Side-chain variants of a minibinder against an Ssb-like OB fold

The target is the single-stranded DNA binding protein Ssb-like OB fold domain-containing protein from the Asgard group.

Target sequence: MLERFPYLKISDVEIGEDVPELAVRVMKVGHPRIIRTRTGKKTQLTEVLLGDETGTTILTLWGFREAEDLAAGKIIKITDGWAKEWQGKMQLTLGRSGKMEEVPDDGTIPSTREIIEENKEDKHIK

Starting binder sequence: QYVIAILRFRGNIYTFRINLDGEAGERSLDSFTNSLFRIINEADGVEEEEGEGEEEAEGEEEEEVDEETQRFFQSFEFIFRTTRSIIRRRAQ

Folding the sequences together gives this model.
């Protein structure tokens, strides 16, 4: 099973570092949109809000169909991802080697409601 | 069983035949999505190349695309989602 290698938590992730293994709840799947890269190529971007008991973050997906089977409430495991900074915030990406797969919800990660409630004590960043 | 989608972009007409049969339907959806990026990039003279998206977006400010391209994508995405829903329901 997975007990031999503890998952990182969102709060453990450091910008610019590899993310060997992270299990999180999908809280929201953003609508896909077309963007233009620096070379002028048009591609599709999907932003996915992820959470665990330590916080939330955004996963960026670049393939049109990468996010098609994601849905709010599911648990996913990211393997060999990496963390980047975007506009002052940490974000995750899969990169060349990263993988994402749905895994069964074994109850170790709080529900979306519980994650939201844990963040409500801050009353929104002022 | 098929859906025929006809889309217009920058003076050209594109016709898509999307199979609704389970396994073949998923392959039709892949072909449909690959056509999207070929069309929108070819119209600007940019050749489609593999493996560029994530590296090209690294730390780069996202630029808005033109309104015609956005409307084309919206129509395309609607067809994709609707057709996928049909394919998936028929496979259940």
């Amino acid at each position: 099973m997975l007990e031999r290698f503890p998952y990182l938590k969102i709060s453990d992730v450091e910008i610019g570092e590899d993310v060997p293994e992270l299990a999180v709840r999908v809280m929201k799947v953003g609508h896909p949109r077309i963007i233009r890269t620096r070379t002028g190529k048009k591609t599709q971007l999907t932003e996915v809000l992820l959470g665990d008991e330590t916080g939330t973050t955004i996963l960026t997906l670049w393939g049109f169909r990468e996010a098609e089977d994601l849905a709010a409430g599911k648990i996913i495991k990211i393997t060999d991802g990496w963390a980047k900074e975007w506009q002052g915030k940490m974000q995750l990406t899969l990169g060349r080697s990263g993988k994402m797969e749905e895994v069964p919800d074994d109850g170790t990660i709080p529900s979306t409601r519980e994650i939201i409630e844990e963040n409500k004590e801050d009353k929104h960043i002022k | 069983q098929y859906v025929i989608a006809i889309l217009r972009f920058r003076g050209n007409i594109y016709t898509f035949r999307i199979n609704l049969d389970g396994e073949a339907g998923e392959r039709s959806l892949d072909s449909f999505t690959n056509s999207l990026f070929r069309i929108i990039n070819e119209a600007d003279g940019v050749e489609e190349e593999e493996g560029e998206g994530e590296e090209e977006a690294e730390g780069e400010e996202e630029e808005e695309v033109d309104e015609e391209t956005q409307r084309f994508f919206q129509s395309f995405e609607f067809i994709f989602r609707t057709t996928r829903s049909i394919i998936r329901r028929r496979a259940q």

All structures here are computed rather than measured, so every effect on binding is a prediction.

The mutant F37→V, assessed against the target, shows a large gain in predicted affinity over the starting design. In the binder's first helix, F37 rests against target T43, Q44 and F64, whereas valine only grazes target K42 and T43. Binder E58 also gains a contact with target K84. Since the smaller side chain does better while touching less, the ring may be too bulky for this spot. This mutant becomes the baseline.

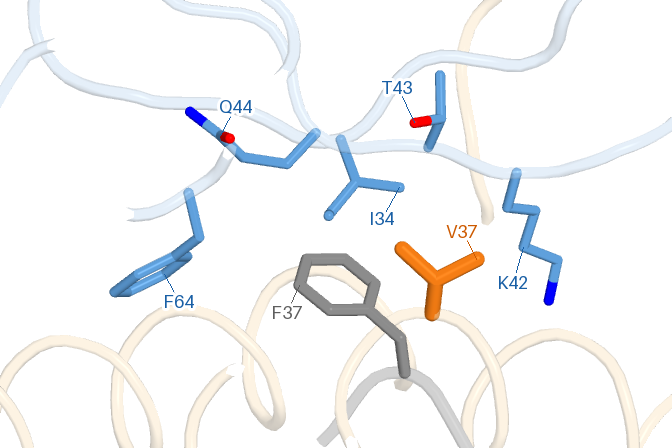
Binder F37→V with target I34, K42, T43, Q44 and F64, showing the old side chain in gray, the new one in orange and target residues in blue. Throughout, dashed lines are the polar contacts of just the one model drawn; the text goes by what most predictions agree on, which may be fewer bonds.

The binder bearing E26→K is predicted to hold the target less well than the baseline. E26, in the first helix, forms a salt bridge and a backbone hydrogen bond with target R65. Lysine keeps no lasting contact, probably because it shares the arginine's charge. The binder shifts, separating its L29 from target R65 and its D66 from target K42. Glutamate stays.

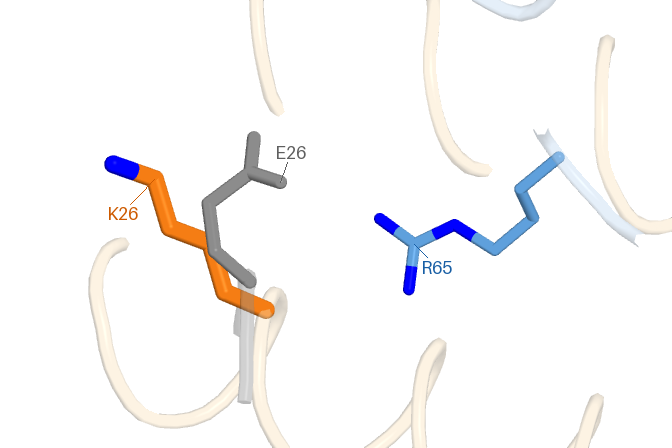
Binder E26→K with target R65.

Together, E26→Q, D66→W and F76→M make the modelled binder far less sticky toward the target. In the baseline, E26 pairs with target R65, the loop residue D66 pairs with target K42, and F76 in the second helix lies against target F64. The mutant gives up both charges and the phenyl ring, but it has no reliable bound structure to show which change matters. None is kept.

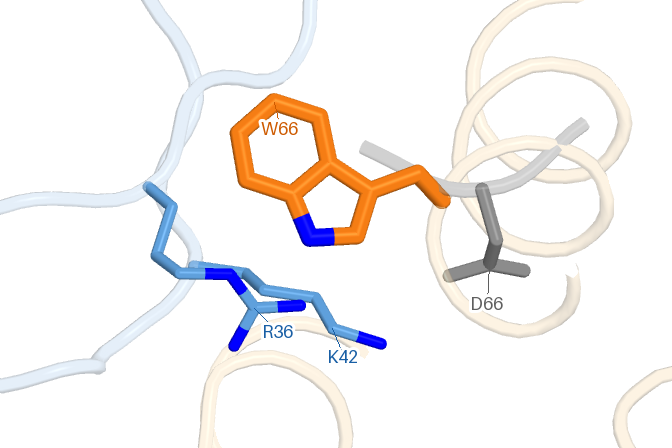
Binder D66→W, laid onto the baseline pose, with target R36 and K42.

Computationally, the binder carrying E77→V binds less favorably than the baseline. E77, in the second helix, lies against target P32, while valine meets target F64 instead. Some packing is gained elsewhere, but binder R88 loses its salt bridge to target E68. The new contacts apparently do not repay those lost, and the baseline stands.

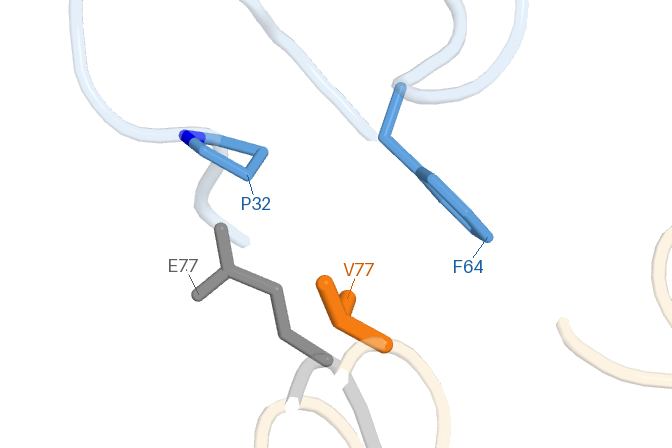
Binder E77→V with target P32 and F64.

With R84→L, predicted affinity for the target worsens. From the second helix, R84 packs against target E68, pairs with its charge and donates a hydrogen bond to its backbone. Leucine preserves only the packing, which suggests that the arginine's charged, hydrogen-bonding tip is the valuable part. Arginine is retained.

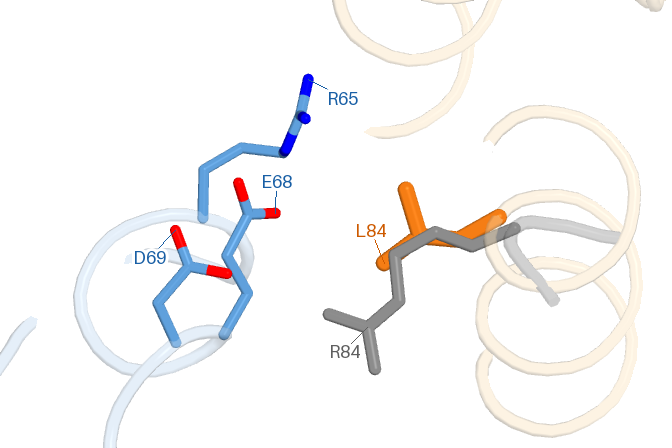
Binder R84→L with target R65, E68 and D69.

If the binder undergoes D66→W alone, its complex with the target is expected to form far less readily. The loop loses the carboxylate that pairs with target K42, and no dependable binding arrangement emerges. The missing charge or the bulk of the indole could be responsible. This mutation could account for the earlier triple mutant's decline, though that does not clear its companions. It is not adopted.

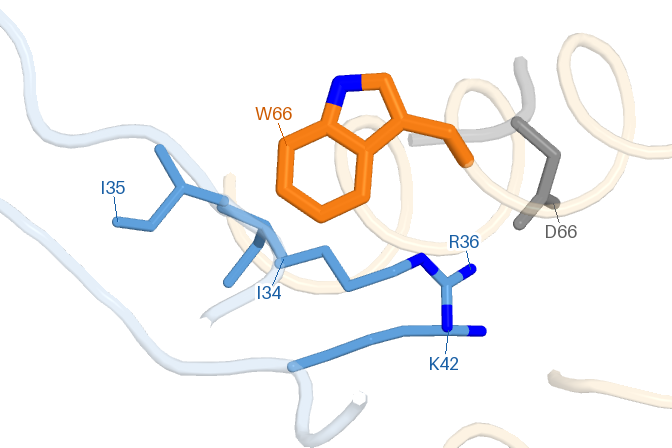
Binder D66→W, laid onto the baseline pose, with target I34, I35, R36 and K42.

The mutant combining D30→W, N41→E and E55→T shows a large loss in predicted affinity. In the baseline, D30 of the first helix forms a salt bridge with target R65. In the loop, N41 lies against target K42 and hydrogen-bonds to its backbone, while E55 has no regular partner. Disturbing the polar links is a plausible cause, but the mutant's placement is uncertain and the mutations cannot be judged separately. All are dropped.

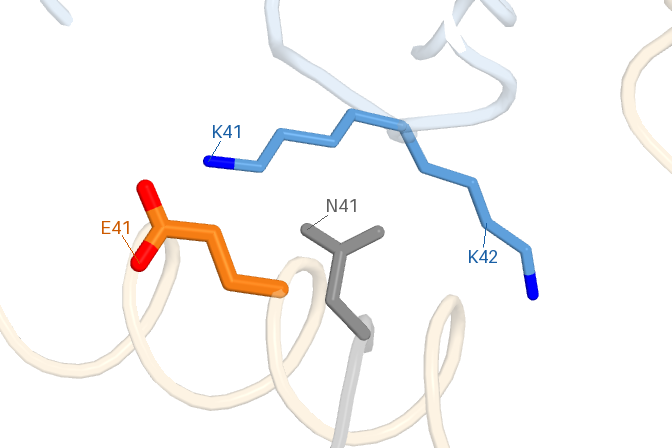
Binder N41→E, laid onto the baseline pose, with target K41 and K42.

The binder bearing V37→E, T69→M and F76→V is predicted to stick far worse than the baseline. E37 forms a salt bridge with target K41 and touches target F64. In the second helix, M69 replaces threonine's hydrogen bond to target K42 with simple packing, and V76 lacks phenylalanine's contact with target F64. Whichever mutation is most costly, the new salt bridge does not rescue the set, and the baseline is unchanged.

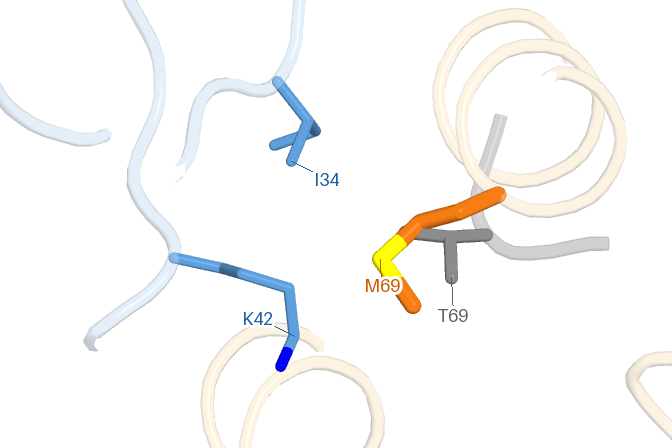
Binder T69→M with target I34 and K42.

In the model, E52→L, E58→I and R84→P leave the binder with a far weaker hold on the target. Of the loop residues, E52 has no persistent contact and E58 rests on target W82, K84 and T93. Proline removes the arginine that engages target E68 and may also distort the second helix, since it lacks a backbone NH. No trustworthy complex is available to distinguish these effects, and the set is discarded.

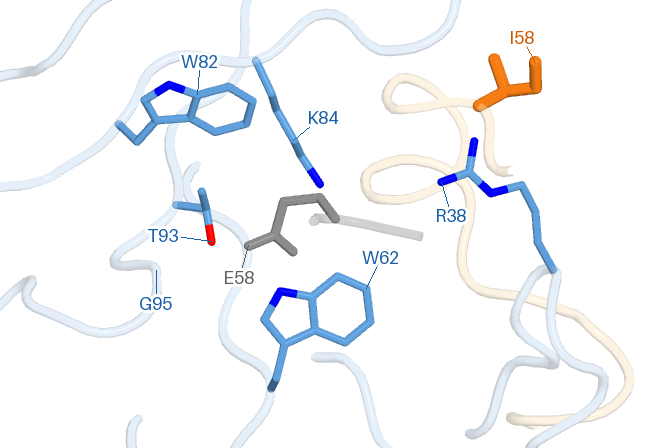
Binder E58→I, laid onto the baseline pose, with target residues including W62, W82, K84 and T93.

Computationally, the binder carrying F76→G binds far less favorably than the baseline. Glycine removes the ring that meets target F64, and the mutant cannot be placed on the target with any certainty. Glycine also favors helices poorly, so the damage may lie in the binder's own fold as much as at the interface. The mutation is not kept.

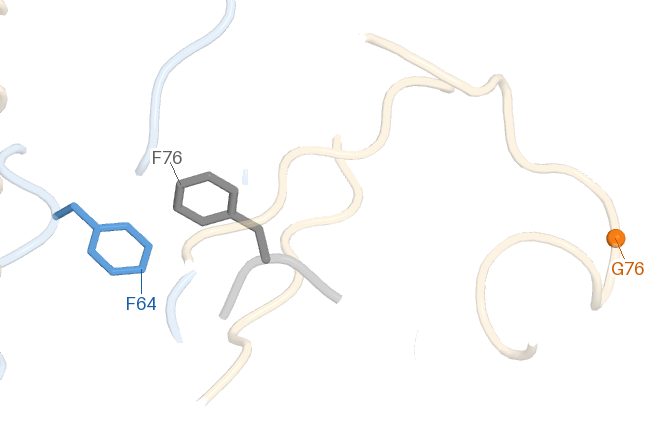
Binder F76→G, laid onto the baseline pose, with target F64.

With D30→K, predicted affinity falls. Aspartate's salt bridge to target R65 disappears, and lysine finds no stable partner. Binder E26 and L29 also lose their links to that arginine, and binder F73 leaves target F64. As at binder position 26, a positive charge seems ill suited to the helix face that meets target R65. Aspartate stays.

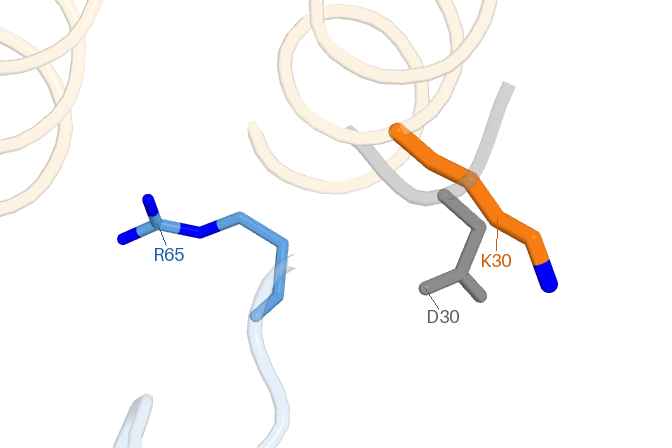
Binder D30→K with target R65.

If the binder undergoes D66→K, the complex is predicted to form far less readily. A positive side chain replaces the acidic partner of target K42, and no well-defined binding mode results. Repulsion may contribute, but neutral tryptophan is also very costly, so the broader inference is that this loop position prefers a small or acidic residue. D66 remains.

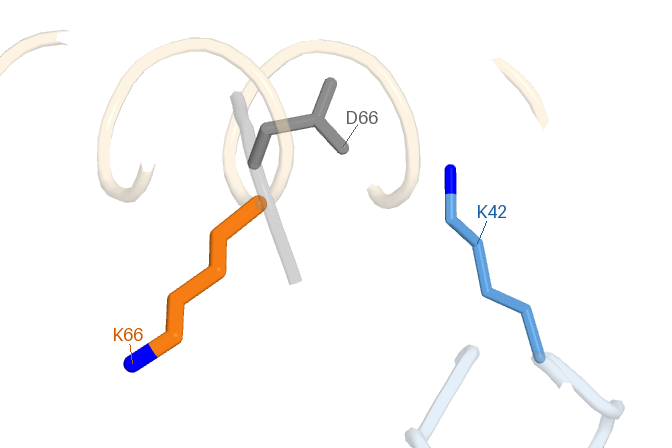
Binder D66→K, laid onto the baseline pose, with target K42.

The mutant E62→A shows a gain in predicted affinity. In the loop, E62 lies against target R33 and forms a salt bridge with it, whereas alanine sits against target I35. Binder E63 gains a backbone-to-backbone hydrogen bond with target R36, binder Q70 bonds to the backbone of target I34, and binder V37 reaches target F64. The short side chain may let the loop fit more closely along the target strand. Among the contacts lost is the salt bridge from binder D66 to target K42, so that bridge alone may not explain the sensitivity of position 66. E62→A joins F37→V in the baseline.

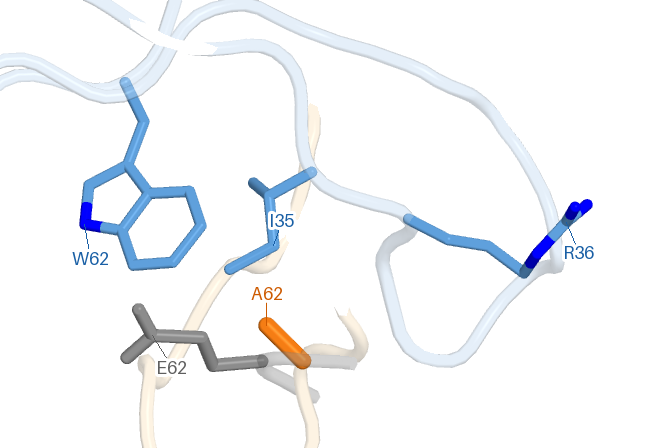
Binder E62→A, with the old binder laid onto the new pose, alongside target I35, R36 and W62.

The binder bearing A57→E is predicted to stick about as well as the baseline. Alanine at this loop position touches target W62, while glutamate touches target T37, and binder E58 takes over the contact with target W62. The loop appears to trade contacts of similar worth. The mutation is not carried forward.

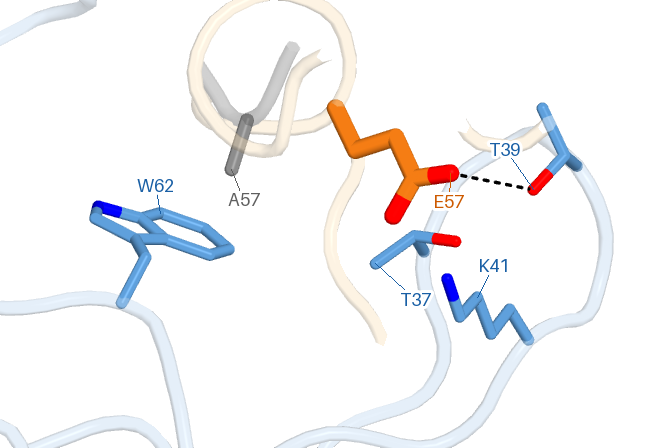
Binder A57→E with target T37, T39, K41 and W62.

Together, E49→G, F76→Y and R88→H make the modelled binder stickier toward the target. Glycine gives up the contact of loop residue E49 with target K41. F76 has no lasting target contact in this baseline, and neither does tyrosine. In the second helix, R88 pairs with target E68 and D69 but also sits near the like charge of target R65, and histidine engages none of them. Binder Q74 gains a hydrogen bond to the backbone of target P32. Relief of repulsion or a freer loop might help, but no single mutation can be credited. All three enter the baseline.

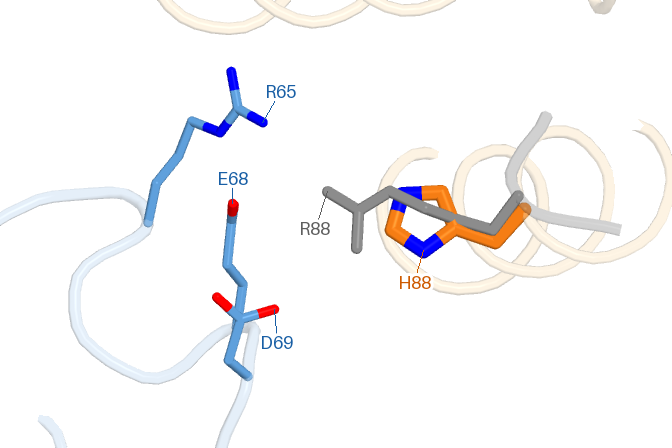
Binder R88→H with target R65, E68 and D69.

Computationally, the binder carrying L29→E, T33→F and Q74→Y binds far less favorably than the baseline. In the first helix, L29 only brushes target R65, and T33 fits against target F64 and R65. In the second, Q74 hydrogen-bonds to target H31 and the backbone of target P32. The new rings could crowd these sites or break the bonds, though without a credible bound structure this is conjecture. None is retained.

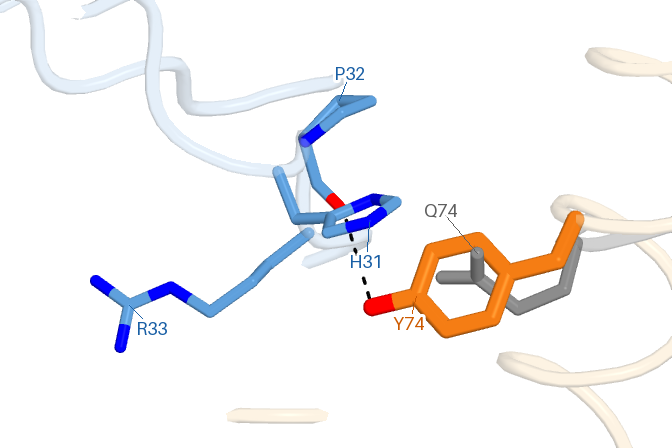
Binder Q74→Y with target H31, P32 and R33.

With V65→Y, predicted affinity declines. This loop valine nestles against target I34, I35 and K42, while tyrosine makes no sustained contact, perhaps because it cannot fit the same space. Binder D66 regains its salt bridge with target K42, but binder I40 loses its backbone hydrogen bond to that lysine. Valine stays.

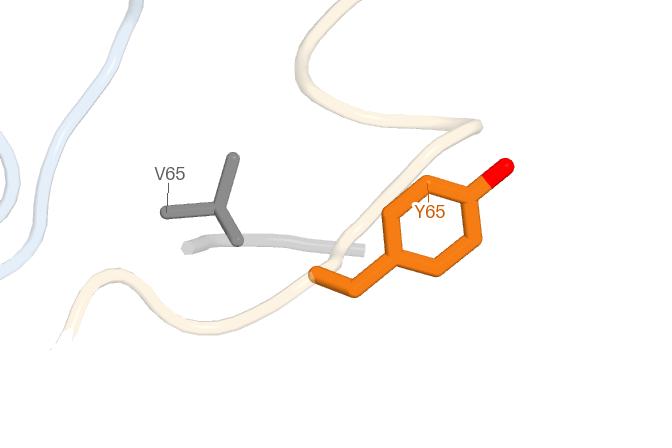
Binder V65→Y, with the old binder laid onto the new pose and no target residue drawn.

If the binder undergoes A5→I, G53→E and E61→Y, the complex is expected to form about as readily as before. Position 5 in the first strand and position 53 in the loop have no regular target partner in either form. Loop residue E61 skims target R36 and R38, and tyrosine settles against the latter. The added packing brings no evident net benefit in this combination, and the baseline stands.

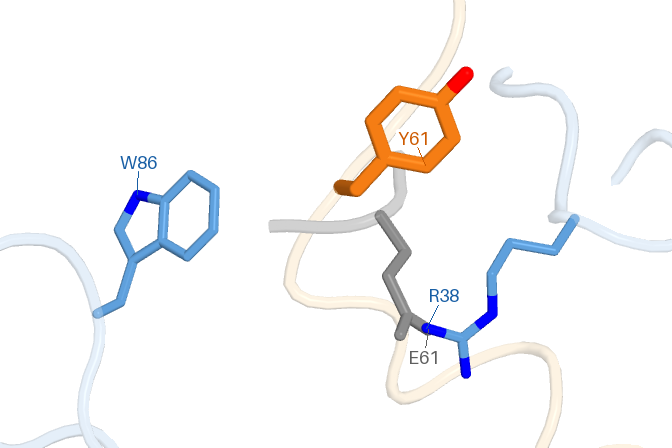
Binder E61→Y with target R38 and W86.

The best design overall carries F37→V, E49→G, E62→A, F76→Y and R88→H. It is predicted to bind far better than the starting design, and its interface is modelled with confidence.

Final binder sequence: QYVIAILRFRGNIYTFRINLDGEAGERSLDSFTNSLVRIINEADGVEEGEGEGEEEAEGEEAEEVDEETQRFFQSYEFIFRTTRSIIHRRAQ

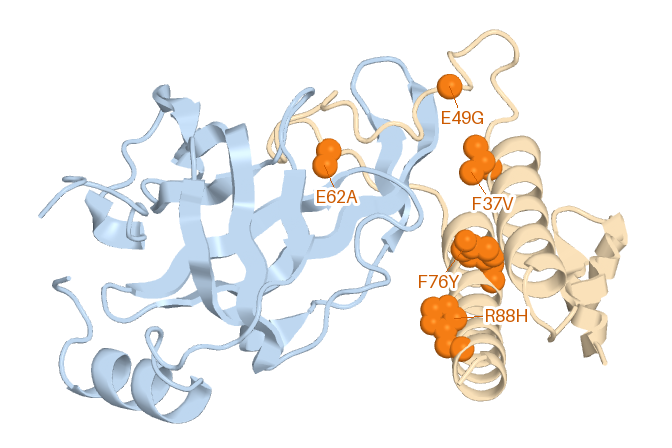
The whole final complex, with the target pale blue, the binder pale orange and side chains that differ from the start as orange spheres.

The predictions favor a binder that brings compact nonpolar side chains to the target's strands and nearby F64. Valine suits binder position 37 better than phenylalanine, alanine suits 62 better than glutamate, and valine suits 65 better than tyrosine. Binder T33, L36, V37 and F73 surround target F64, while binder I40, A62 and V65 cover target I34 and I35. Hydrogen bonds involving backbone atoms accompany this packing, from binder I40 and N41 to target K42, and from binder E63, Q70 and Q74 to target R36, I34 and P32 respectively, although none of these binder positions is tested alone.

The predictions also favor matched charges at the target's loop, with acidic residues at binder positions 26 and 30 facing target R65, and arginine at binder position 84 facing target E68 and D69. Elsewhere in the binder they support glutamate at 77, aspartate at 66 and an aromatic ring at 76, even though the last two lack steady target contacts in the final complex. The changes to avoid are lysine at binder positions 26, 30 or 66, large rings at 37, 65 or 66, glycine at 76, and nonpolar replacements at 77 or 84.